# Antibody substitutions against a Clonostachys carboxymuconolactone decarboxylase-like domain-containing protein

Target sequence: MSDDKLTTGARLALEFFGAEPLQKIGADARDDLPNSIGREYIAEVCFSSYDRPGLEFRERLMINIAMLVALNRAPELRLHIWAGLKNGLTEEQICEIIRHTMIYCGVPAGRDALRIASDIFHERKQAAEKSSGKERL

Starting antibody Fv, numbered sequentially along each chain: VH: EVQLVESGGGLVQPGGSLRLSCAASGFTFSDKSMSWVRQAPGKGLEWVSLITAVSKKPYYADSVKGRFTISRDNSKNTLYLQMNSLRAEDTAVYYCARLSASFYFNSFDVWGQGTLVTVSS VL: DIQMTQSPSSLSASVGDRVTITCQASQDVGVLVNWYQQKPGKAPKLLIYDNNKLQTGVPSRFSGSGSGTDFTFTISSLQPEDIATYYCQQSFFTRSTFGQGTKVEIK

Predicted starting complex, target first:
């Protein structure tokens, strides 16, 4: 028997973000009605839609990053840049996506998005250095 | 103090039915997903069923799907488990458990004392 | 479903010993693992959640670690009150799977 949309969406969210970012998303908000509605609806409706054929996560992430730049949704853009790197986008590709949005969305939105990408790339490099076990002075 | 108190266990013949209740106090029951976990005598823990806080959507282990029904009454702060078509392998202590706040990665942070269900001739 | 294979099934150790219990998931799908203590005749008690986070009121001698498919629970210095059965559990979303349990006794 196939899973319902809520279960499918939860599984795809795990694949999309990975366990640690997903755990942090779930833990950063109160366990109350508004946050529970949001989490359930995002899994059941948004992420279950990723089960549709035609676009893989990587392609969906290119679209998401472009839309989030245009909508000026910095907190969500940070999450999708992390997810992009997890799902096979390179730093160069993420920068090119953002540069491309400037053609249609304007330089200020793209410049802000490039600053966000710079912060994420730096954070990722620092996380990789810590996981390698090397100490630096 | 946060408490969960199960009731409704007992002796029942194979094919019979039984309804368990779990009375919750000391927290906002409607905010929390709830679960049943069972333990056969001398055996380990086995998850049975879960019901979500908001949509009240039920989920079941394969071993009980189609036979057991989880439900909740938020106005009475009570969780239920309707057990039908009972089998000998359903013999266990049944625990009521509260899920933690994390939607994706849940833990059982509060447990009741358990109620014994014995299925035998 | 993900199966959780726990080992050893039982162990005996002296007070003050370091005790290690392992738990292995059948698949690497990014699960997080919780650890429970159950004393005879009592309900389980959550000790560690999300691999390595200590539940409120739990002594710091208990810890958890691991990632991927391999998870470890450690008691740094076994105390007499730690005689219990310990269970690992993964609980992604709605489905939960427990390990078989590890009975810990004092020599």
């Amino acid at each position: 028997m196939s899973d319902d949309k809520l279960t499918t969406g939860a599984r795809l969210a795990l694949e999309f973000f990975g366990a640690e970012p997903l755990q942090k998303i779930g833990a950063d908000a109160r366990d109350d009605l508004p946050n529970s509605i949001g989490r359930e609806y995002i899994a059941e409706v948004c992420f279950s839609s990723y089960d549709r054929p035609g676009l893989e996560f990587r392609e969906r992430l290119m679209i998401n990053i472009a839309m989030l730049v245009a909508l000026n949704r910095a907190p969500e853009l940070r999450l999708h840049i992390w997810a992009g790197l997890k799902n096979g986008l390179t730093e160069e590709q993420i920068c090119e996506i953002i540069r491309h949005t400037m053609i249609y969305c304007g330089v200020p939105a793209g410049r802000d998005a490039l600053r966000i990408a710079s912060d994420i790339f730096h954070e990722r490099k620092q996380a990789a250095e810590k996981s390698s076990g090397k100490e630096r002075l | 103090e946060v408490q969960l108190v199960e009731s409704g266990g007992g002796l029942v013949q194979p094919g019979g039915s039984l309804r368990l209740s779990c009375a919750a106090s000391g927290f906002t029951f409607s905010d929390k997903s709830m679960s049943w976990v069972r333990q056969a005598p001398g055996k380990g823990l086995e998850w049975v069923s879960l019901i979500t806080a908001v949509s009240k959507k039920p989920y079941y282990a394969d071993s009980v799907k189609g036979r057991f029904t989880i439900s909740r009454d938020n106005s009475k702060n009570t969780l239920y488990l309707q057990m039908n078509s009972l089998r000998a392998e359903d013999t266990a202590v049944y625990y009521c458990a509260r899920l933690s706040a994390s939607f994706y990665f849940n833990s059982f942070d509060v447990w009741g004392q358990g109620t014994l269900v014995t299925v035998s001739s | 479903d993900i199966q959780m294979t726990q080992s050893p099934s039982s162990l005996s150790a002296s007070v003050g010993d370091r005790v290690t219990i392992t738990c292995q998931a059948s698949q690497d799908v990014g699960v997080l693992v919780n650890w429970y203590q159950q004393k005879p005749g009592k309900a389980p008690k959550l000790l560690i959640y999300d691999n390595n986070k200590l539940q409120t009121g739990v002594p710091s001698r208990f810890s958890g670690s691991g990632s991927g498919t391999d998870f470890t629970f450690t008691i740094s210095s076994l105390q007499p009150e730690d005689i219990a059965t310990y269970y690992c559990q993964q609980s992604f979303f709605t489905r939960s799977t427990f390990g078989q349990g590890t009975k810990v006794e004092i020599k």

All structures and binding changes described here are computed predictions, not laboratory measurements.

## 1. Heavy Lys32Arg, Val54Ala and Tyr104Phe

Together these substitutions leave predicted binding about level. In CDR-H1, Arg32 preserves the salt bridge to target Asp31. In CDR-H2, Ala54 still meets target Ser36, Ile37 and Glu40, adding a backbone hydrogen bond to Glu40. In CDR-H3, Phe104 keeps target Ala10 and Leu22 but trades Ala13 for Arg39 and Ala43. Similar chemistry seems to preserve each role, and the starting design remains the parent sequence.

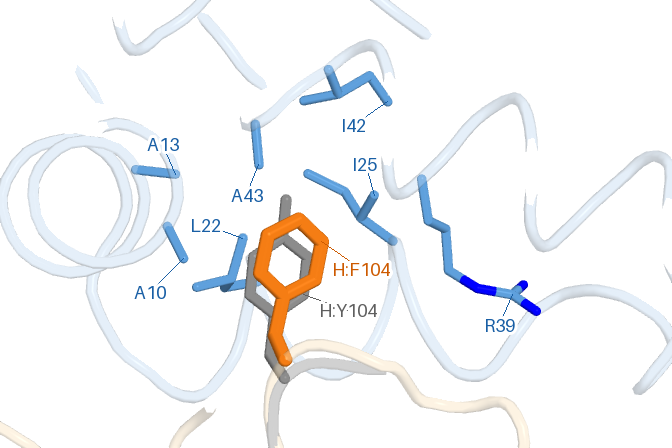
Heavy Tyr104Phe near target Ala10, Leu22, Arg39 and Ala43, with the old side chain gray, the new one orange and target residues blue. Throughout, dashed lines are the polar contacts of just the one model drawn; the text counts only contacts that most of the models share.

## 2. Heavy Ser100Gln, Ala101Gly and Tyr104Gly

This CDR-H3 combination is computed to be unfavorable. Gln100 loses serine's marginal contact with target Asp31, while Gly101 exchanges packing against that residue for a backbone hydrogen bond. Gly104 gives up the ring that lay against target Ala10, Ala13 and Leu22. Uncovering this nonpolar patch is a plausible cause, although the added glycines could also loosen the loop.

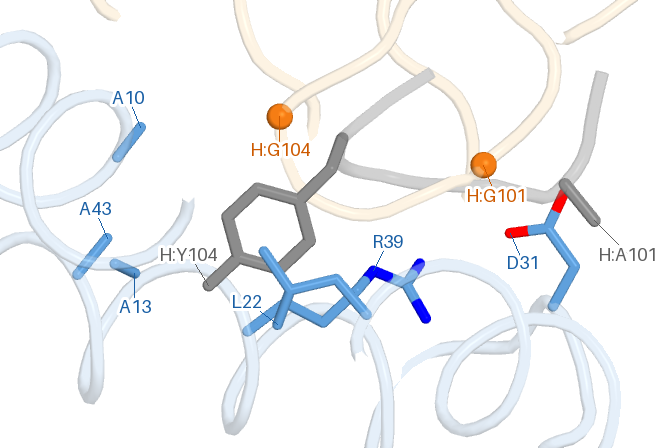
Heavy Tyr104Gly and Ala101Gly with target Ala10, Ala13, Leu22 and Asp31.

## 3. Light Gly30Asp

This CDR-L1 substitution brings a predicted gain. Glycine only grazes target Leu14 and Ala19, whereas aspartate rests against Ala19 and hydrogen-bonds to its backbone, which may anchor the edge of the interface. Heavy Phe103 also shifts from target Glu40 and Ala43 toward Leu22 and Ile25. Asp30 enters the parent sequence.

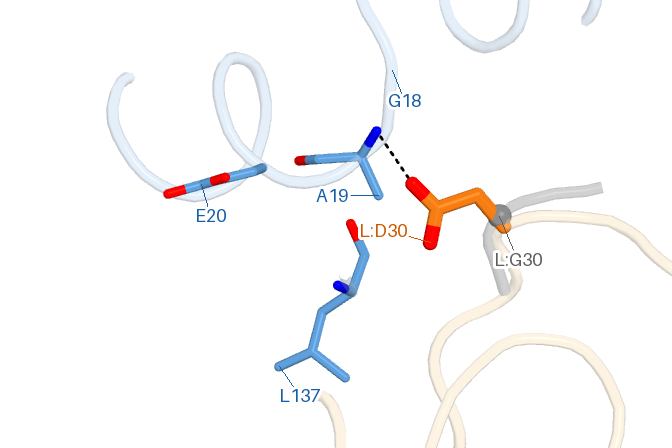
Light Gly30Asp beside target Gly18, Ala19 and Glu20.

## 4. Light Phe92Leu

Leucine at this CDR-L3 position produces a predicted loss. Phenylalanine lies against target Ala10 and Arg11, but leucine reaches only Leu14, and light Thr94 loses its packing against target Thr7. A broad ring probably covers this helix face better than a branched side chain, so Phe92 stays.

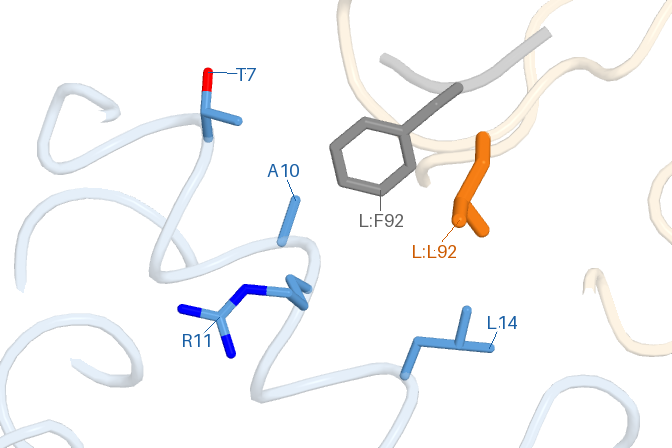
Light Phe92Leu with target Thr7, Ala10, Arg11 and Leu14.

## 5. Heavy Phe105Gly, light Phe92Pro and light Thr94Asn

The result is a predicted loss. Heavy Gly105 abandons target Leu14 and Ala19, and light Pro92 abandons Ala10 and Arg11. Light Asn94 keeps the hydrogen bond to target Thr7 but not the packing against Leu6 and Thr7. Light Leu32 and Phe93 move onto target Leu14, apparently without making up for the missing rings, though no single substitution can be blamed.

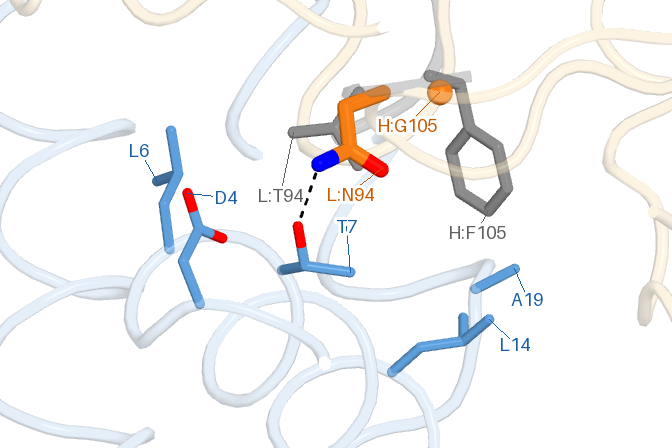
Light Thr94Asn and heavy Phe105Gly with target Leu6, Thr7, Leu14 and Ala19.

## 6. Heavy Ala101Thr

Threonine in this CDR-H3 position is computed to be favorable. It retains the backbone hydrogen bond to target Asp31 and adds packing against Arg39, while neighboring heavy Ser102 gains a hydrogen bond to the backbone of target Gly26. A slightly larger, polar side chain seems to fill space while suiting the charged surroundings. Thr101 is carried forward.

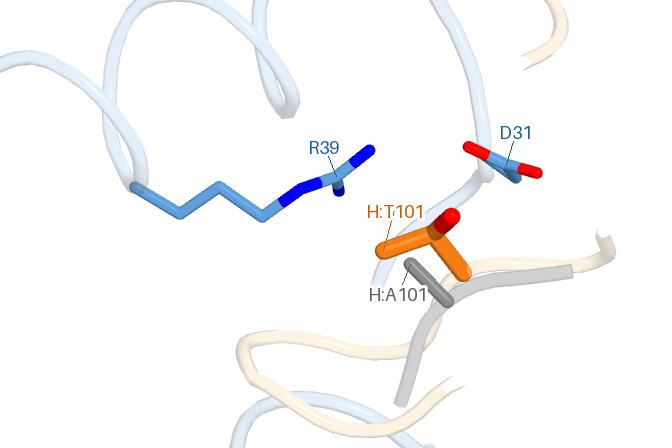
Heavy Ala101Thr with target Asp31 and Arg39.

## 7. Heavy Ala53Asn

Predicted binding is essentially unchanged. In CDR-H2, alanine only brushes target Glu40, while asparagine forms a hydrogen bond to Ser36. Heavy Ser102 meanwhile loses its bond to target Gly26, so the effects may cancel. The parent sequence keeps Ala53.

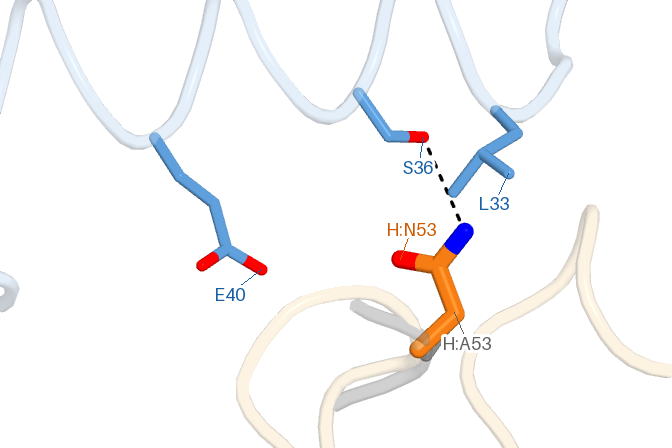
Heavy Ala53Asn with target Leu33, Ser36 and Glu40.

## 8. Heavy Thr52Leu, Ala53Asn and Tyr104Phe

These substitutions yield a predicted gain, and all join the parent sequence. Leu52 turns threonine's marginal contact with target Glu40 into steady packing, and Asn53 again bonds to Ser36. Phe104 stays against target Ala10, Arg39 and Ala43, shedding tyrosine's contacts with Ala13 and Leu22 and its hydrogen bonds to the Arg39 and Ala43 backbone.

Those bonds therefore appear dispensable. Asn53 was neutral alone, which points toward Leu52, Phe104 or the combination without singling one out.

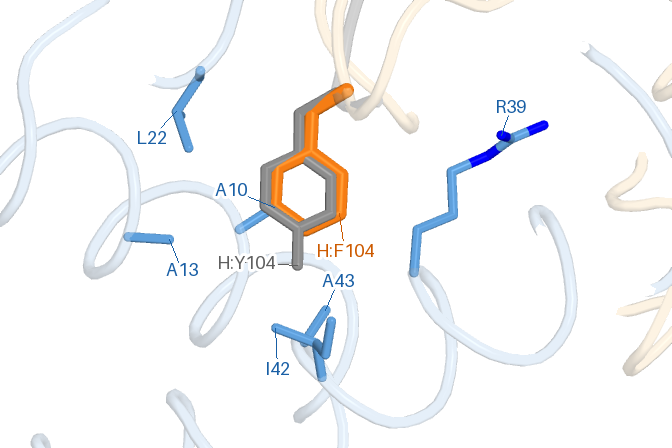
Heavy Tyr104Phe among target Ala10, Ala13, Leu22, Arg39 and Ala43.

## 9. Heavy Asn53Asp, heavy Ser100Glu and light Phe92Tyr

The set is computed to be roughly neutral and is not kept. Heavy Asp53 preserves the bond to target Ser36 but puts negative charge near Asp31 and Glu40, and heavy Glu100 also approaches target Asp31. Light Tyr92 keeps the ring against target Ala10 and Leu14 and adds a hydrogen bond to the Ala10 backbone. That bond may offset some repulsion, or each effect may simply be small.

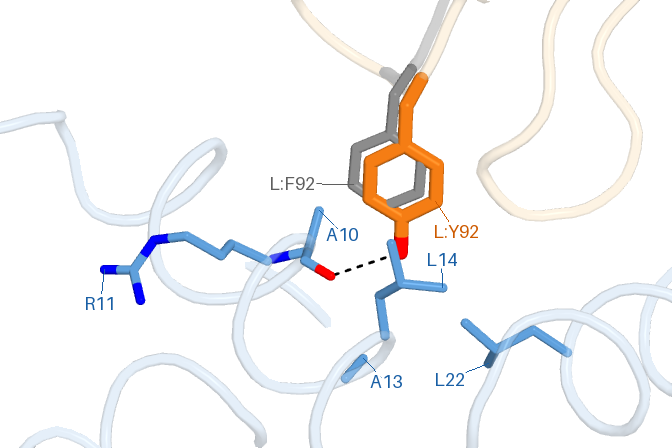
Light Phe92Tyr with target Ala10, Arg11 and Leu14.

## 10. Heavy Asn53Lys, light Asp30Ser and light Lys53Ile

A large predicted loss follows. Heavy Lys53 still bonds to target Ser36 and gains a salt bridge to Asp31, but sits near the positive Arg39. Heavy Asp31 and Lys32 lose contacts along target residues 31 to 33, suggesting that CDR-H1 is disturbed.

Light Ser30 only skims target Leu14 and Ala19, where aspartate sat firmly. In CDR-L2, light Ile53, like the lysine before it, hardly reaches target Gln23. Repulsion and the weakened CDR-L1 contact may both contribute, and the new salt bridge does not rescue the set.

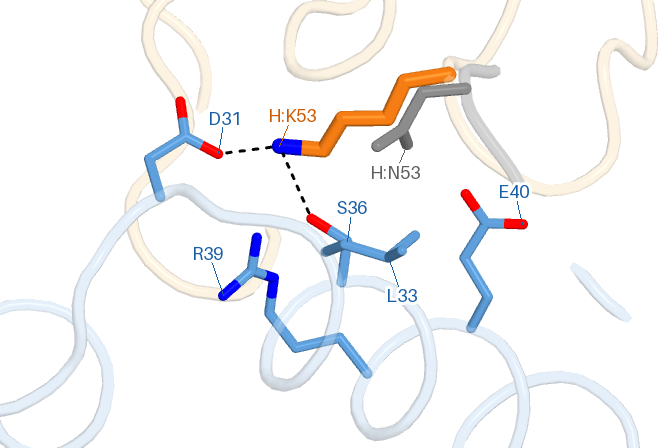
Heavy Asn53Lys with target Asp31, Ser36, Arg39 and Glu40.

## 11. Light Asn51Thr

This CDR-L2 substitution makes no appreciable predicted difference. Neither side chain holds a lasting contact with the target, which probably explains the tolerance. The parent sequence retains Asn51.

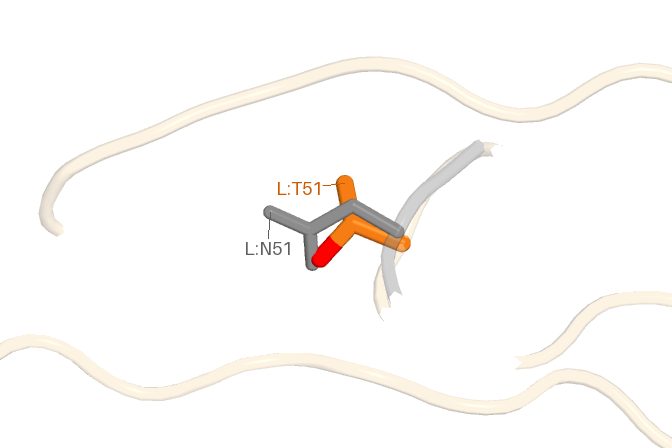
Light Asn51Thr, with no target residue close enough to be drawn.

## 12. Heavy Val54Leu

The larger side chain is computed to be unfavorable. Leucine meets the same target Ser36, Ile37 and Glu40 as valine, yet heavy positions 54 and 55 lose their backbone hydrogen bonds to Glu40, and heavy Leu52 loses its contact there. Extra bulk probably pushes CDR-H2 off the helix, consistent with alanine being tolerated in trial 1. Val54 stays.

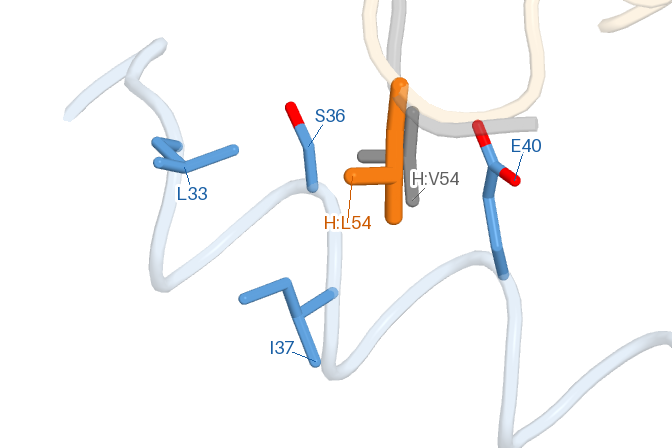
Heavy Val54Leu against target Ser36, Ile37 and Glu40.

## 13. Heavy Asp31Glu

Lengthening this CDR-H1 side chain leaves predicted binding much the same. Glutamate still touches target Asp32 but loses aspartate's hydrogen bond to the Leu33 backbone, suggesting that this bond contributes little. The substitution is not adopted.

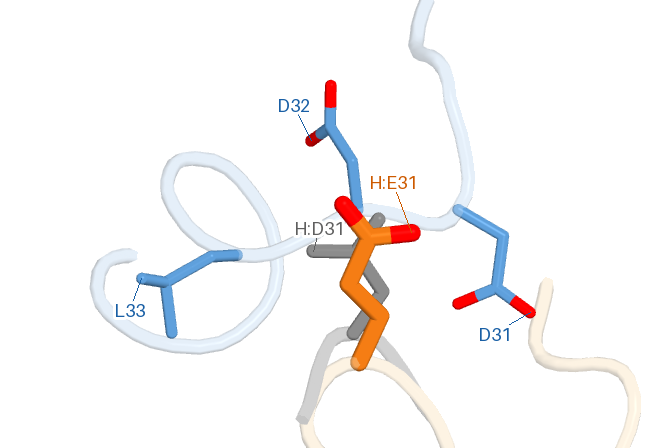
Heavy Asp31Glu near target Asp31, Asp32 and Leu33.

## 14. Heavy Phe105Asn

Asparagine at this CDR-H3 position gives a predicted loss. Phenylalanine covers target Leu14, Ala19 and Leu22, whereas the small polar amide finds no stable partner. Light Leu32 picks up target Leu14, but heavy Ser102 loses target Gly26. As the glycine in trial 5 also suggested, this patch appears to need a large hydrophobic side chain.

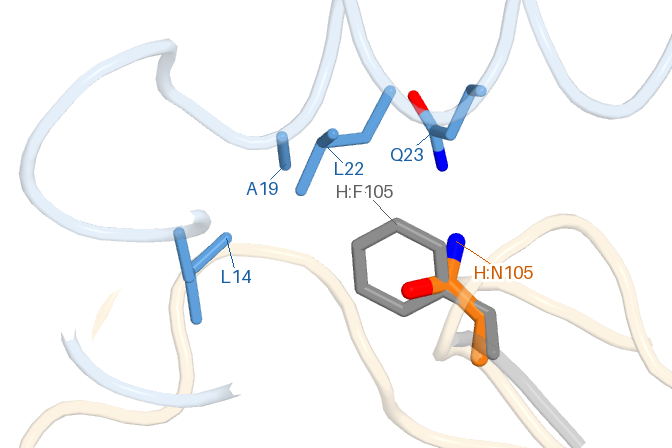
Heavy Phe105Asn with target Leu14, Ala19, Leu22 and Gln23.

## The best design and what the target favors

The best design comes from trial 8 and carries heavy Thr52Leu, Ala53Asn, Ala101Thr and Tyr104Phe with light Gly30Asp. It shows a large predicted gain over the start, with a confidently modelled interface.

Final sequence: VH: EVQLVESGGGLVQPGGSLRLSCAASGFTFSDKSMSWVRQAPGKGLEWVSLILNVSKKPYYADSVKGRFTISRDNSKNTLYLQMNSLRAEDTAVYYCARLSTSFFFNSFDVWGQGTLVTVSS VL: DIQMTQSPSSLSASVGDRVTITCQASQDVDVLVNWYQQKPGKAPKLLIYDNNKLQTGVPSRFSGSGSGTDFTFTISSLQPEDIATYYCQQSFFTRSTFGQGTKVEIK

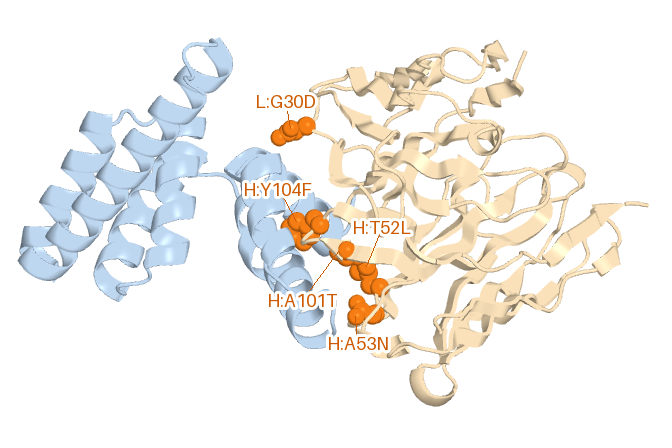
The final complex, with the target pale blue, the antibody pale orange and side chains that differ from the start as orange spheres.

The predictions favor aromatic coverage of the nonpolar surface around target Ala10, Leu14, Ala19, Leu22 and Ala43. Heavy Phe105 and light Phe92 have the clearest support, since replacing either alone with a nonaromatic residue is computed to be unfavorable. Phenylalanine or tyrosine appears acceptable at heavy 104 and light 92. Heavy Phe103 and light Phe93 also line this surface but are untested.

Around that core, the predictions favor light Asp30 beside target Ala19 and heavy Thr101 against target Arg39. Target Glu40 is best met by a close-fitting CDR-H2, with valine or possibly alanine at heavy 54, and Leu52 and Asn53 as part of a favorable combination. The final model also retains salt bridges from heavy Lys32 to target Asp31 and from heavy Lys57 to target Glu44.

The changes to avoid, on these predictions, are stripping rings from the core and adding bulk at heavy 54. Lysine at heavy 53 and serine at light 30 also warrant caution, though their predicted loss is seen only in combination.